A phenylalanine sits at the middle of this site, on a helix that runs beside a glycine-rich strand. The target is a DUF469 family protein from Gammaproteobacteria, and the binder is a 113-residue nanobody. Every structure and binding outcome here is computed rather than measured.

Target sequence: MANPKMKRRLRKKLYLDDFAVLGFDFSCEIDSNSELDVDGFFDGLIQLIESRNLLIGGVGTETEFSGFITSNERYSSATDEDREALKSWFDSVKGLDNIKVEPLCDAHYGY

Starting nanobody: DVQLQASGGGSVQAGGSLRLSCVASQNNGPIRVGGWYRQVPGSQRERVALIIQILPLYAGSVEGRFTISRDNAKNSIYLQMNNLKPEDSAVYYCRARYDEPYWGQGTQVTVSS

Predicted starting complex, target first:
Amino acid sequence: MANPKMKRRLRKKLYLDDFAVLGFDFSCEIDSNSELDVDGFFDGLIQLIESRNLLIGGVGTETEFSGFITSNERYSSATDEDREALKSWFDSVKGLDNIKVEPLCDAHYGY
Amino acid sequence: DVQLQASGGGSVQAGGSLRLSCVASQNNGPIRVGGWYRQVPGSQRERVALIIQILPLYAGSVEGRFTISRDNAKNSIYLQMNNLKPEDSAVYYCRARYDEPYWGQGTQVTVSS
Repeated sequence: MANPKMKRRLRKKLYLDDFAVLGFDFSCEIDSNSELDVDGFFDGLIQLIESRNLLIGGVGTETEFSGFITSNERYSSATDEDREALKSWFDSVKGLDNIKVEPLCDAHYGY
Repeated sequence: DVQLQASGGGSVQAGGSLRLSCVASQNNGPIRVGGWYRQVPGSQRERVALIIQILPLYAGSVEGRFTISRDNAKNSIYLQMNNLKPEDSAVYYCRARYDEPYWGQGTQVTVSS
């Protein structure tokens, strides 16, 4: 696995070793029986993500979705403070179920 | 004020495809949340698809058939609709959020069996 002679430029291009960056997975559901303003919810989500200079991607439906959050800045990591902010914000929204905000992991390789 | 122009609707037979486009009248920065909604007369407008940065979200009824995308350089949001069904017939509206949200005019989609 390790390549002790790998050049710095290749490590940087591949986000390895000293260029590794962290992000975290999340998932949640929107209770279809709730009175949640779904448009307002997603408008609020992007405000939180952008206020912390984060990037959000993923897949899902409007009632069940999951994704990954990283720093919006190349070679920067999402932090535990970012994780906690997202978790706290999700917990504050009435109408969300099954909220999961995972520990930090490598943003490119998943470990 | 931002003006959004939705286009690409039309009539197709079931199983066909259409591509909707929503173009802003001027460059207002990046589209933070893009969306497509649809409405049948007499019913509530329903959300069809959203795109939040690089997170696309779909109504369950269109998942796997529709694809939302955006092109910030062209101030545009798209909806590729494949394998269309008669129940997809509706007026389709786009919504783009910059600092504030804006709505486009509708474009009619009619799918015949």

Numbering is sequential along each chain, with no antibody scheme applied, and mutations always refer to the binder.

That phenylalanine is target F42, and in the starting model binder L50, I52 and L57, all in CDR2, gather around it. The CDR2 backbone follows the target strand, hydrogen-bonding to I56, G60 and the adjoining E62. Binder V33 in CDR1 touches target I46. Arginines meet the surrounding acids: R32 in CDR1 pairs with target E50, framework R47 with target D39 and E62, and R95 and R97 in CDR3 with target D43.

Each design is built on, and compared with, the best one so far, called the template.

## Design 1: P56E/L57Y/Y58E

As a variant of the starting template, P56E/L57Y/Y58E is predicted to be a far weaker binder. Binder L57 had nestled against target F42 and F65, while the backbone of Y58 bonded to target G60 and E62. The variant cannot be placed reliably, so its contacts are unknown. Crowding at position 57 and new acids near an acidic surface are both plausible causes.

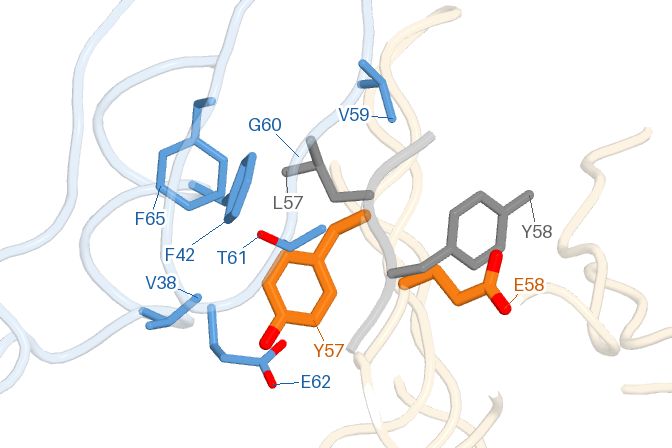
L57Y and Y58E near target F42, G60, E62 and F65, with old side chains in gray, new ones in orange and target residues in blue. Only one of the repeated predictions is pictured each time, with dashes for its possible hydrogen bonds; the text follows the consensus of the predictions, so the two can differ.

## Design 2: R32W/L55F/R97S

Consider R32W/L55F/R97S, which leaves predicted binding about the same. Binder W32 trades a salt bridge for packing on target I46, Q47 and E50, and S97 holds target D43 by a hydrogen bond instead. Binder F55 reaches target F65, but backbone bonds to target I56 and E62 disappear. Gains and losses may cancel, and the template stays.

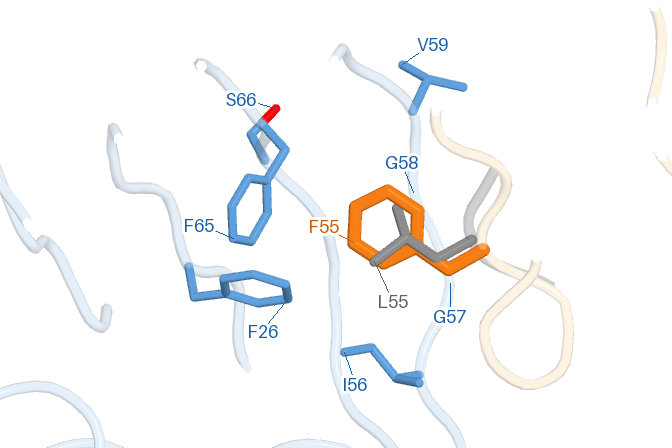
L55F beside the target strand from I56 to V59, and F65.

## Design 3: L50D/L57K

The L50D/L57K variant is expected to bind far less avidly than the template. Both CDR2 leucines had rested on target F42, and no trustworthy complex emerges without them. Charged groups are costly to strip of water, which probably makes them poor cover for this nonpolar patch.

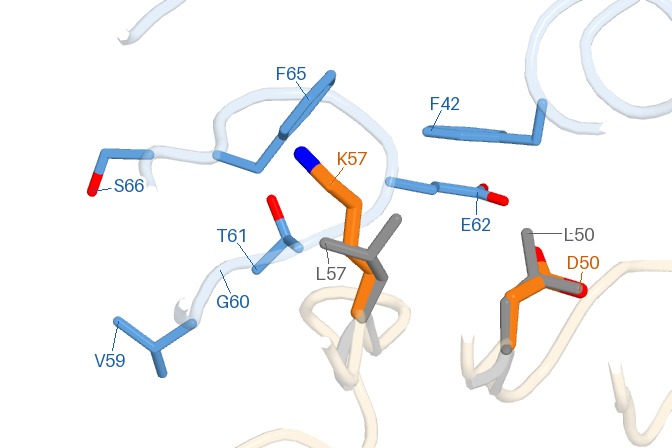
L50D and L57K, overlaid on the template's pose, near target F42 and F65.

## Design 4: R32S/R97L

With R32S/R97L introduced, predicted affinity rises sharply, and this becomes the template. Binder S32 hydrogen-bonds to target E50 and touches I46, while binder L97 lies against target D43. The salt bridges of the old arginines are gone, yet binder I54 gains a backbone bond to target G58. Shorter side chains may let CDR2 settle closer, though neither mutation is tested alone. Exposed salt bridges often contribute little, because water competes for the charges.

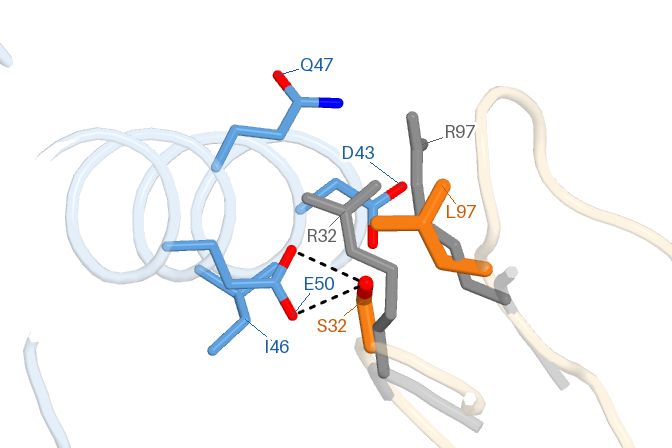
R32S and R97L with target D43, I46, Q47 and E50.

## Design 5: V33M/L55M/L57Q

V33M/L55M/L57Q is modelled as a much weaker binder than the new template. Binder residue 33 moves from target I46 to F42 and D43, and M55 extends to target F65 and S66. Binder Q57 bonds to the backbone of target T61 but leaves F65, and binder I54 loses its backbone bonds to the strand. That lost pairing, or a polar amide beside target F42, could outweigh the added packing.

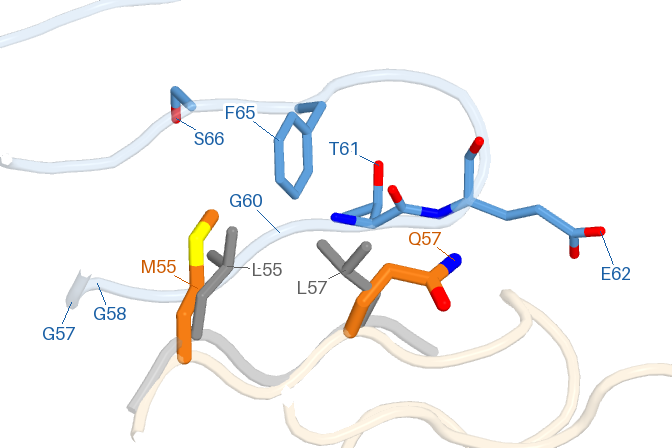
L55M and L57Q with target G58, T61, F65 and S66.

## Design 6: S32K/I52L/I54E

Now take S32K/I52L/I54E. It helps predicted binding and is carried forward. Binder K32 restores the salt bridge to target E50 while still touching I46, and binder L52 adds target L45 to its contacts with F42 and I46. Binder E54 gives up packing on target L55 and G57 but keeps its backbone bonds. A better fit along the helix is a reasonable explanation, with no single mutation isolated.

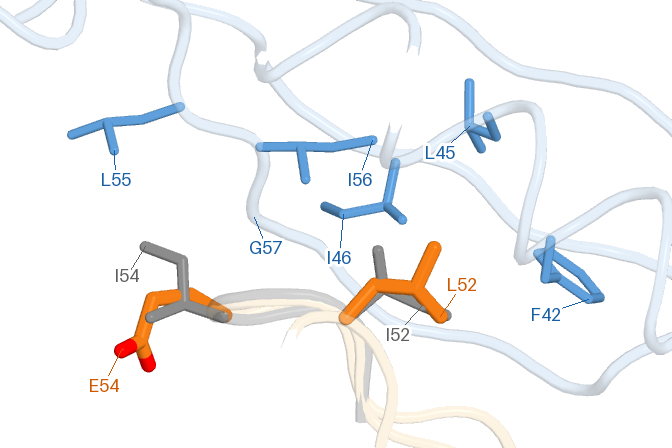
I52L and I54E with target F42, L45, I46 and L55 to G57.

## Design 7: K32V/Q53F

The K32V/Q53F variant is predicted to bind far less tightly than the template. Binder V32 makes no lasting contact, so the salt bridge to target E50 goes. Binder F53 still packs between helix and strand, but its ring cannot replace glutamine's hydrogen bond to the backbone of target I56. Backbone bonds to target G58 and G60 also vanish, suggesting that CDR2 loosens.

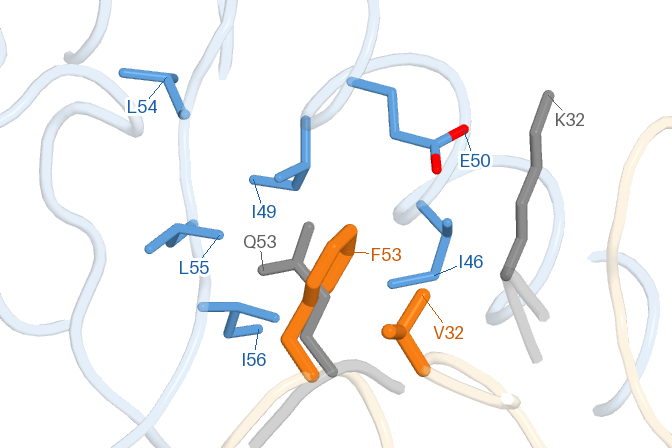
K32V and Q53F with target I46, E50, L55 and I56.

## Design 8: V33R/E54I/P56Y

With V33R/E54I/P56Y in place, computed affinity holds steady, and the template is kept. Binder R33 forms salt bridges with target D39 and D43, I54 regains its packing on the strand, and Y56 makes backbone bonds to target G58 and G60. Proline lacks the backbone NH needed to donate such a bond. Perhaps offsetting this, binder K32 loses its salt bridge and binder L55 leaves target V59.

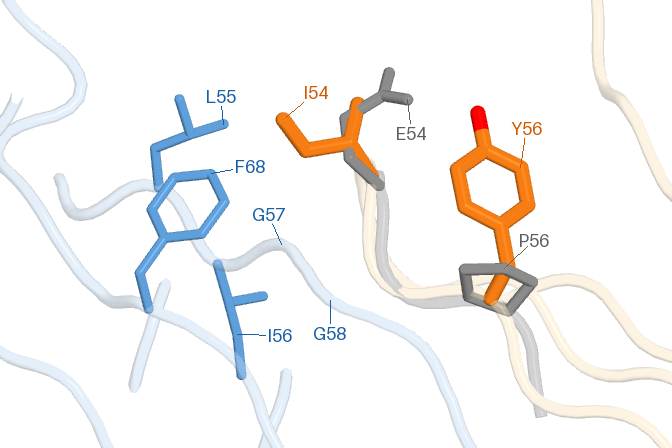
E54I and P56Y beside target L55 to G58, and F68.

## Design 9: P56L/Y58S/R95H

Relative to the template, P56L/Y58S/R95H is a far weaker binder in the prediction. The strand pairing looks sound: binder L56 bonds to target G58, and S58 keeps the backbone bonds that tyrosine made. On the helix, however, binder H95 loses the salt bridge to target D43, and binder L97 comes away from it too. This points toward position 95 without proving it responsible.

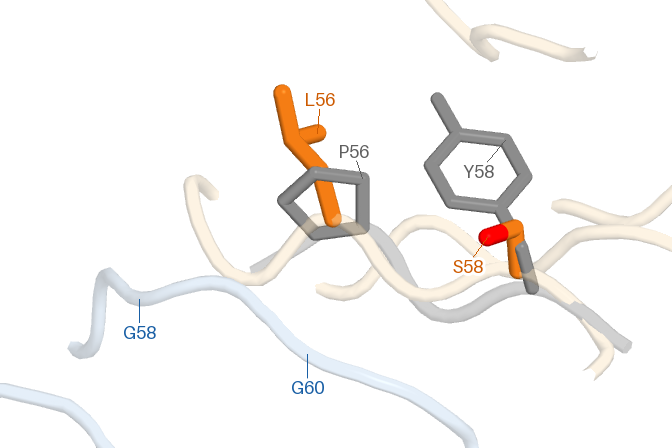
P56L and Y58S with target G58 and G60.

## Design 10: Y58I/R95K/L97D

Turn to Y58I/R95K/L97D, which hurts predicted binding. Binder K95 keeps a positive charge but only grazes target D39 and no longer pairs with D43. Binder D97 puts a like charge beside target D43, and I58 loses the backbone bond to target E62. Taking away an acid's partner while bringing another acid close is probably unfavorable.

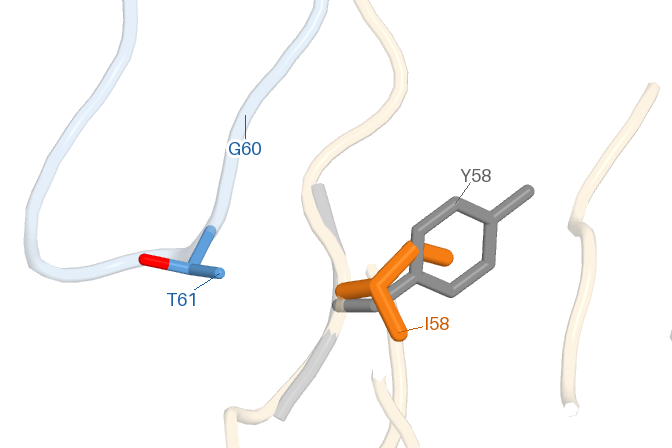
Y58I beside target G60 and T61.

## Design 11: L52T/Y58R

Expect L52T/Y58R, on the modelling, to bind much less avidly than the template. Binder L52 had covered target F42, L45 and I46, a patch that the smaller, more polar threonine may fill poorly. Binder Y58 had bonded through its backbone. With no dependable structure for the variant, the two effects cannot be separated.

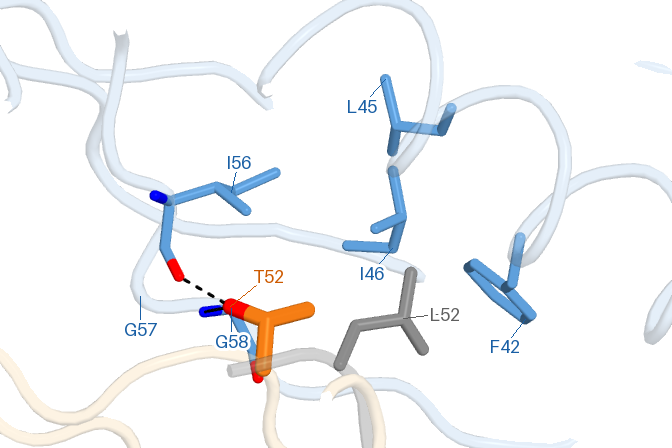
L52T with target F42, L45 and I46.

## Design 12: L52M/E54G/L55F

With L52M/E54G/L55F introduced, predicted affinity falls steeply. Binder M52 loses target I46, and G54 merely brushes target I56 where glutamate had made backbone bonds. Binder F55 spreads onto target S66 and G67. Since that phenylalanine was tolerated in design 2, suspicion falls more on methionine's fit or on glycine making the paired segment too flexible.

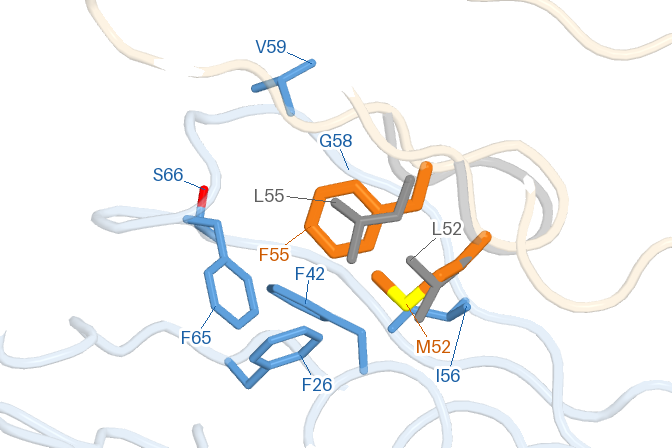
L52M and L55F with target F42, I56, V59 and F65.

## Design 13: K32S/V33P/L97F

K32S/V33P/L97F is computed to be a weaker binder than the template. Binder S32 keeps only a hydrogen bond to target E50, P33 still touches target I46, and F97 lies on target D43 and Q47. Serine was part of the gain in design 4, so it is hardly forbidden. Lysine may simply be better here, or the proline or aromatic ring may strain its loop.

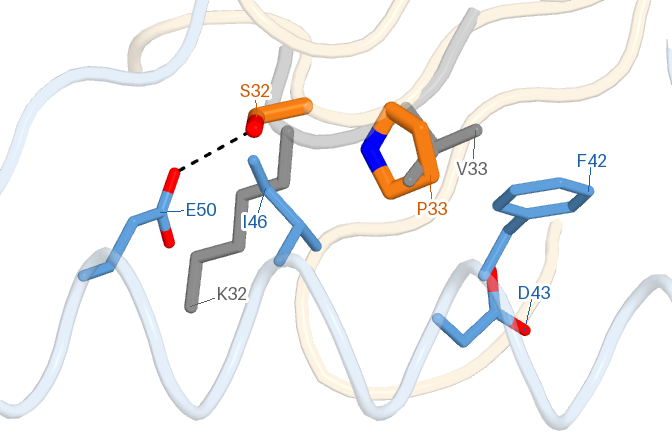
K32S and V33P with target F42, D43, I46 and E50.

## Design 14: K32R/V33L/E54A

Look at K32R/V33L/E54A: it makes little difference to predicted binding, and the template stands. Binder R32 preserves the salt bridge to target E50, L33 touches target F42 as well as I46, and A54 retains the backbone bonds to target I56 and G58. Isoleucine, glutamate and alanine all support those bonds, suggesting that position 54 works mainly through its backbone.

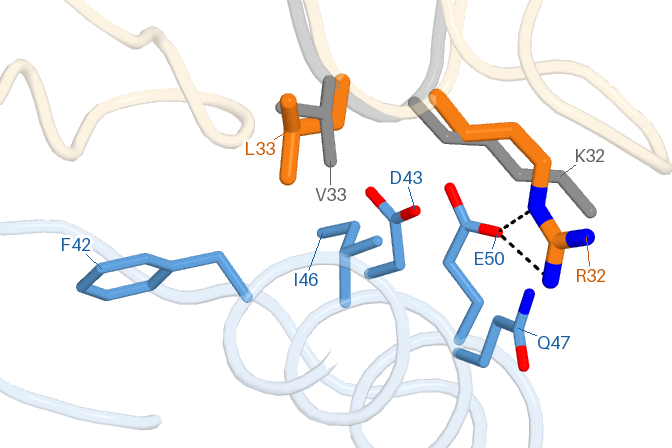
K32R and V33L with target F42, I46 and E50.

## Design 15: L57M/R95Y/L97Y

The L57M/R95Y/L97Y variant is expected to bind far more weakly than the template. Binder M57 gains target V38 but loses F65. The CDR3 tyrosines hydrogen-bond to target D43 and Q47, yet the salt bridge to D43 is gone, as is that between binder R47 and target E62. Neutral hydrogen bonds may be poor substitutes for these particular charge pairs.

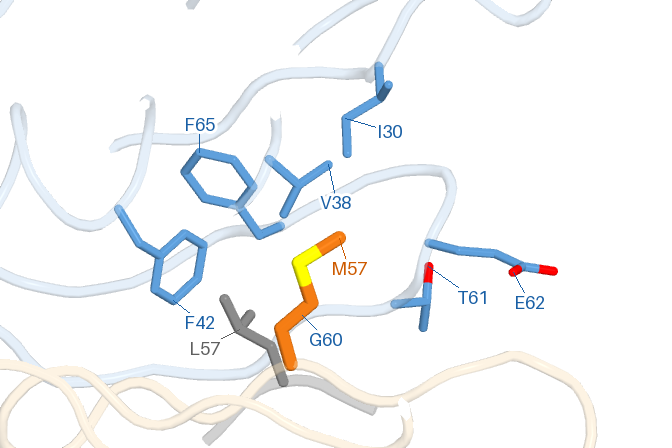
L57M with target V38, F42, T61 and F65.

## Design 16: L50F/Y58G

Under L50F/Y58G, modelled affinity drops sharply, and the binder shifts on the target. Binder F50 reaches beyond target F42 to V59, G60 and F65, but binder G58 lets go of the strand and K32 loses target E50. The larger ring may displace the binder, or glycine may release it. Extra contacts at one residue need not improve the whole interface.

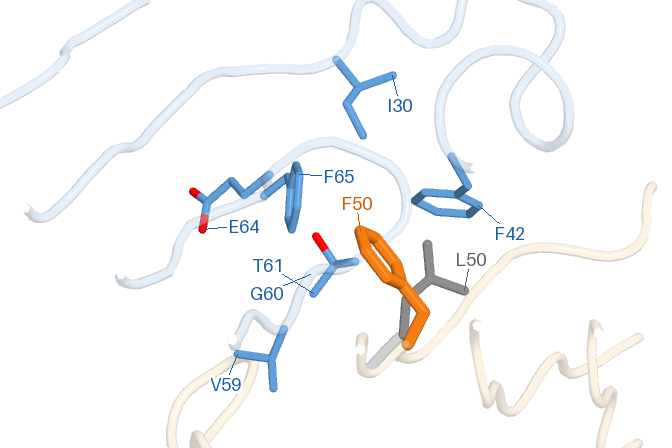
L50F near target F42, V59, G60 and F65, with the template overlaid on the variant's pose.

## Design 17: Q53W/L57G/L97F

Q53W/L57G/L97F is predicted to be a much poorer binder, and it adopts a different pose. Binder W53 now meets target Y15, N72 and R74, binder G57 bonds to target Y111, and F97 moves from target D43 to I56. Removing glutamine's hydrogen bond and leucine's packing on target F42 plausibly undoes the original arrangement.

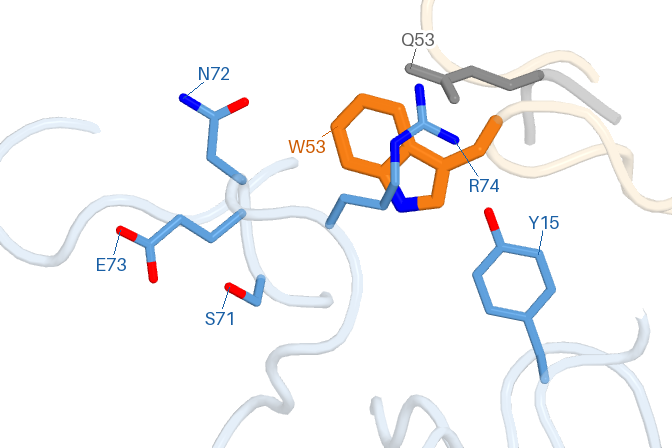
Q53W near target Y15, N72 and R74, with the template overlaid on the variant's pose.

## Design 18: L55F/P56T/Y58H

Consider L55F/P56T/Y58H. It improves predicted binding and becomes the template. Binder F55 keeps leucine's contacts and also reaches target F42, which it did not in designs 2 or 12. Binder T56 makes backbone bonds to target G58 and G60, while H58 keeps the bond to target G60 but not E62. The framework's own G60 picks up target E62. Fuller packing and pairing seem to outweigh losses that include binder R47's salt bridge to target E62, though the credit cannot be divided.

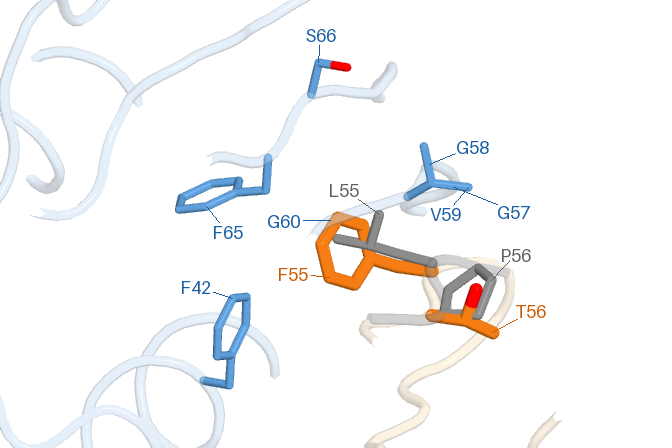
L55F and P56T with target F42, G58, G60 and F65.

## Design 19: F55P/L97F

The F55P/L97F variant is predicted to bind far less avidly than the template. Binder F97 rests on target D43 as leucine did, but P55 scarcely reaches target G57 and loses the ring's broad packing. The binder slides, with L52 leaving target F42 and E54 losing its bond to target G58. Proline is the likelier cause, although F97 also appears in other losing designs.

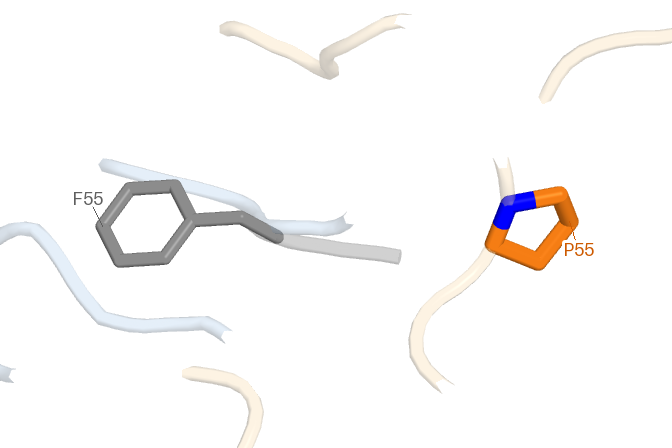
F55P, with the template overlaid on the variant's pose.

## What this target wants

The best design overall is design 18, predicted to bind far better than the start. It inherits from designs 4 and 6, for a net change of R32K/I52L/I54E/L55F/P56T/Y58H/R97L.

Final nanobody: DVQLQASGGGSVQAGGSLRLSCVASQNNGPIKVGGWYRQVPGSQRERVALILQEFTLHAGSVEGRFTISRDNAKNSIYLQMNNLKPEDSAVYYCRALYDEPYWGQGTQVTVSS

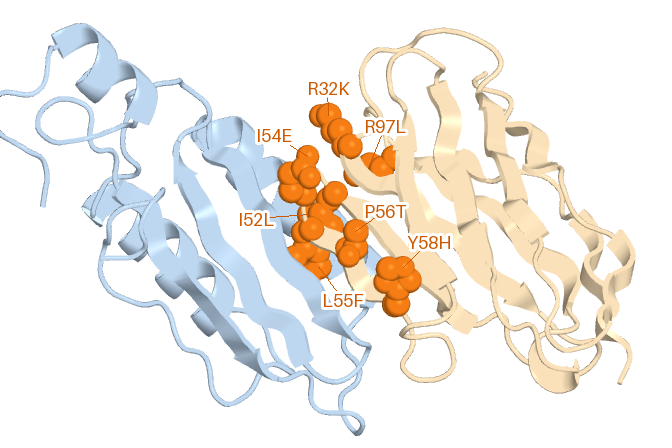
The final complex, with the target in pale blue, the binder in pale orange and side chains that differ from the start as orange spheres.

The predictions favor a nonpolar cluster around target F42, with leucines at binder positions 50, 52 and 57 and phenylalanine at 55. They also favor a CDR2 backbone that pairs with the target strand through binder positions 54, 56 and 58, helped by the side-chain hydrogen bond of Q53. Position 54 accepts varied side chains, whereas at 58 only tyrosine and histidine appear in designs that hold up.

Along the helix, the favored binder has lysine or arginine at 32 facing target E50, and R95 and L97 against target D43. Position 33 tolerates valine, leucine or arginine, and the unchanged framework residues Y37 and R47 hold target D39.

The predictions argue against charges at binder 50 and 57, aromatic rings at 53 or 97, glycine in the paired segment, proline at 55, an acid beside target D43, and replacing L57 or R95. Because every design changes several residues, these preferences are inferences from combinations.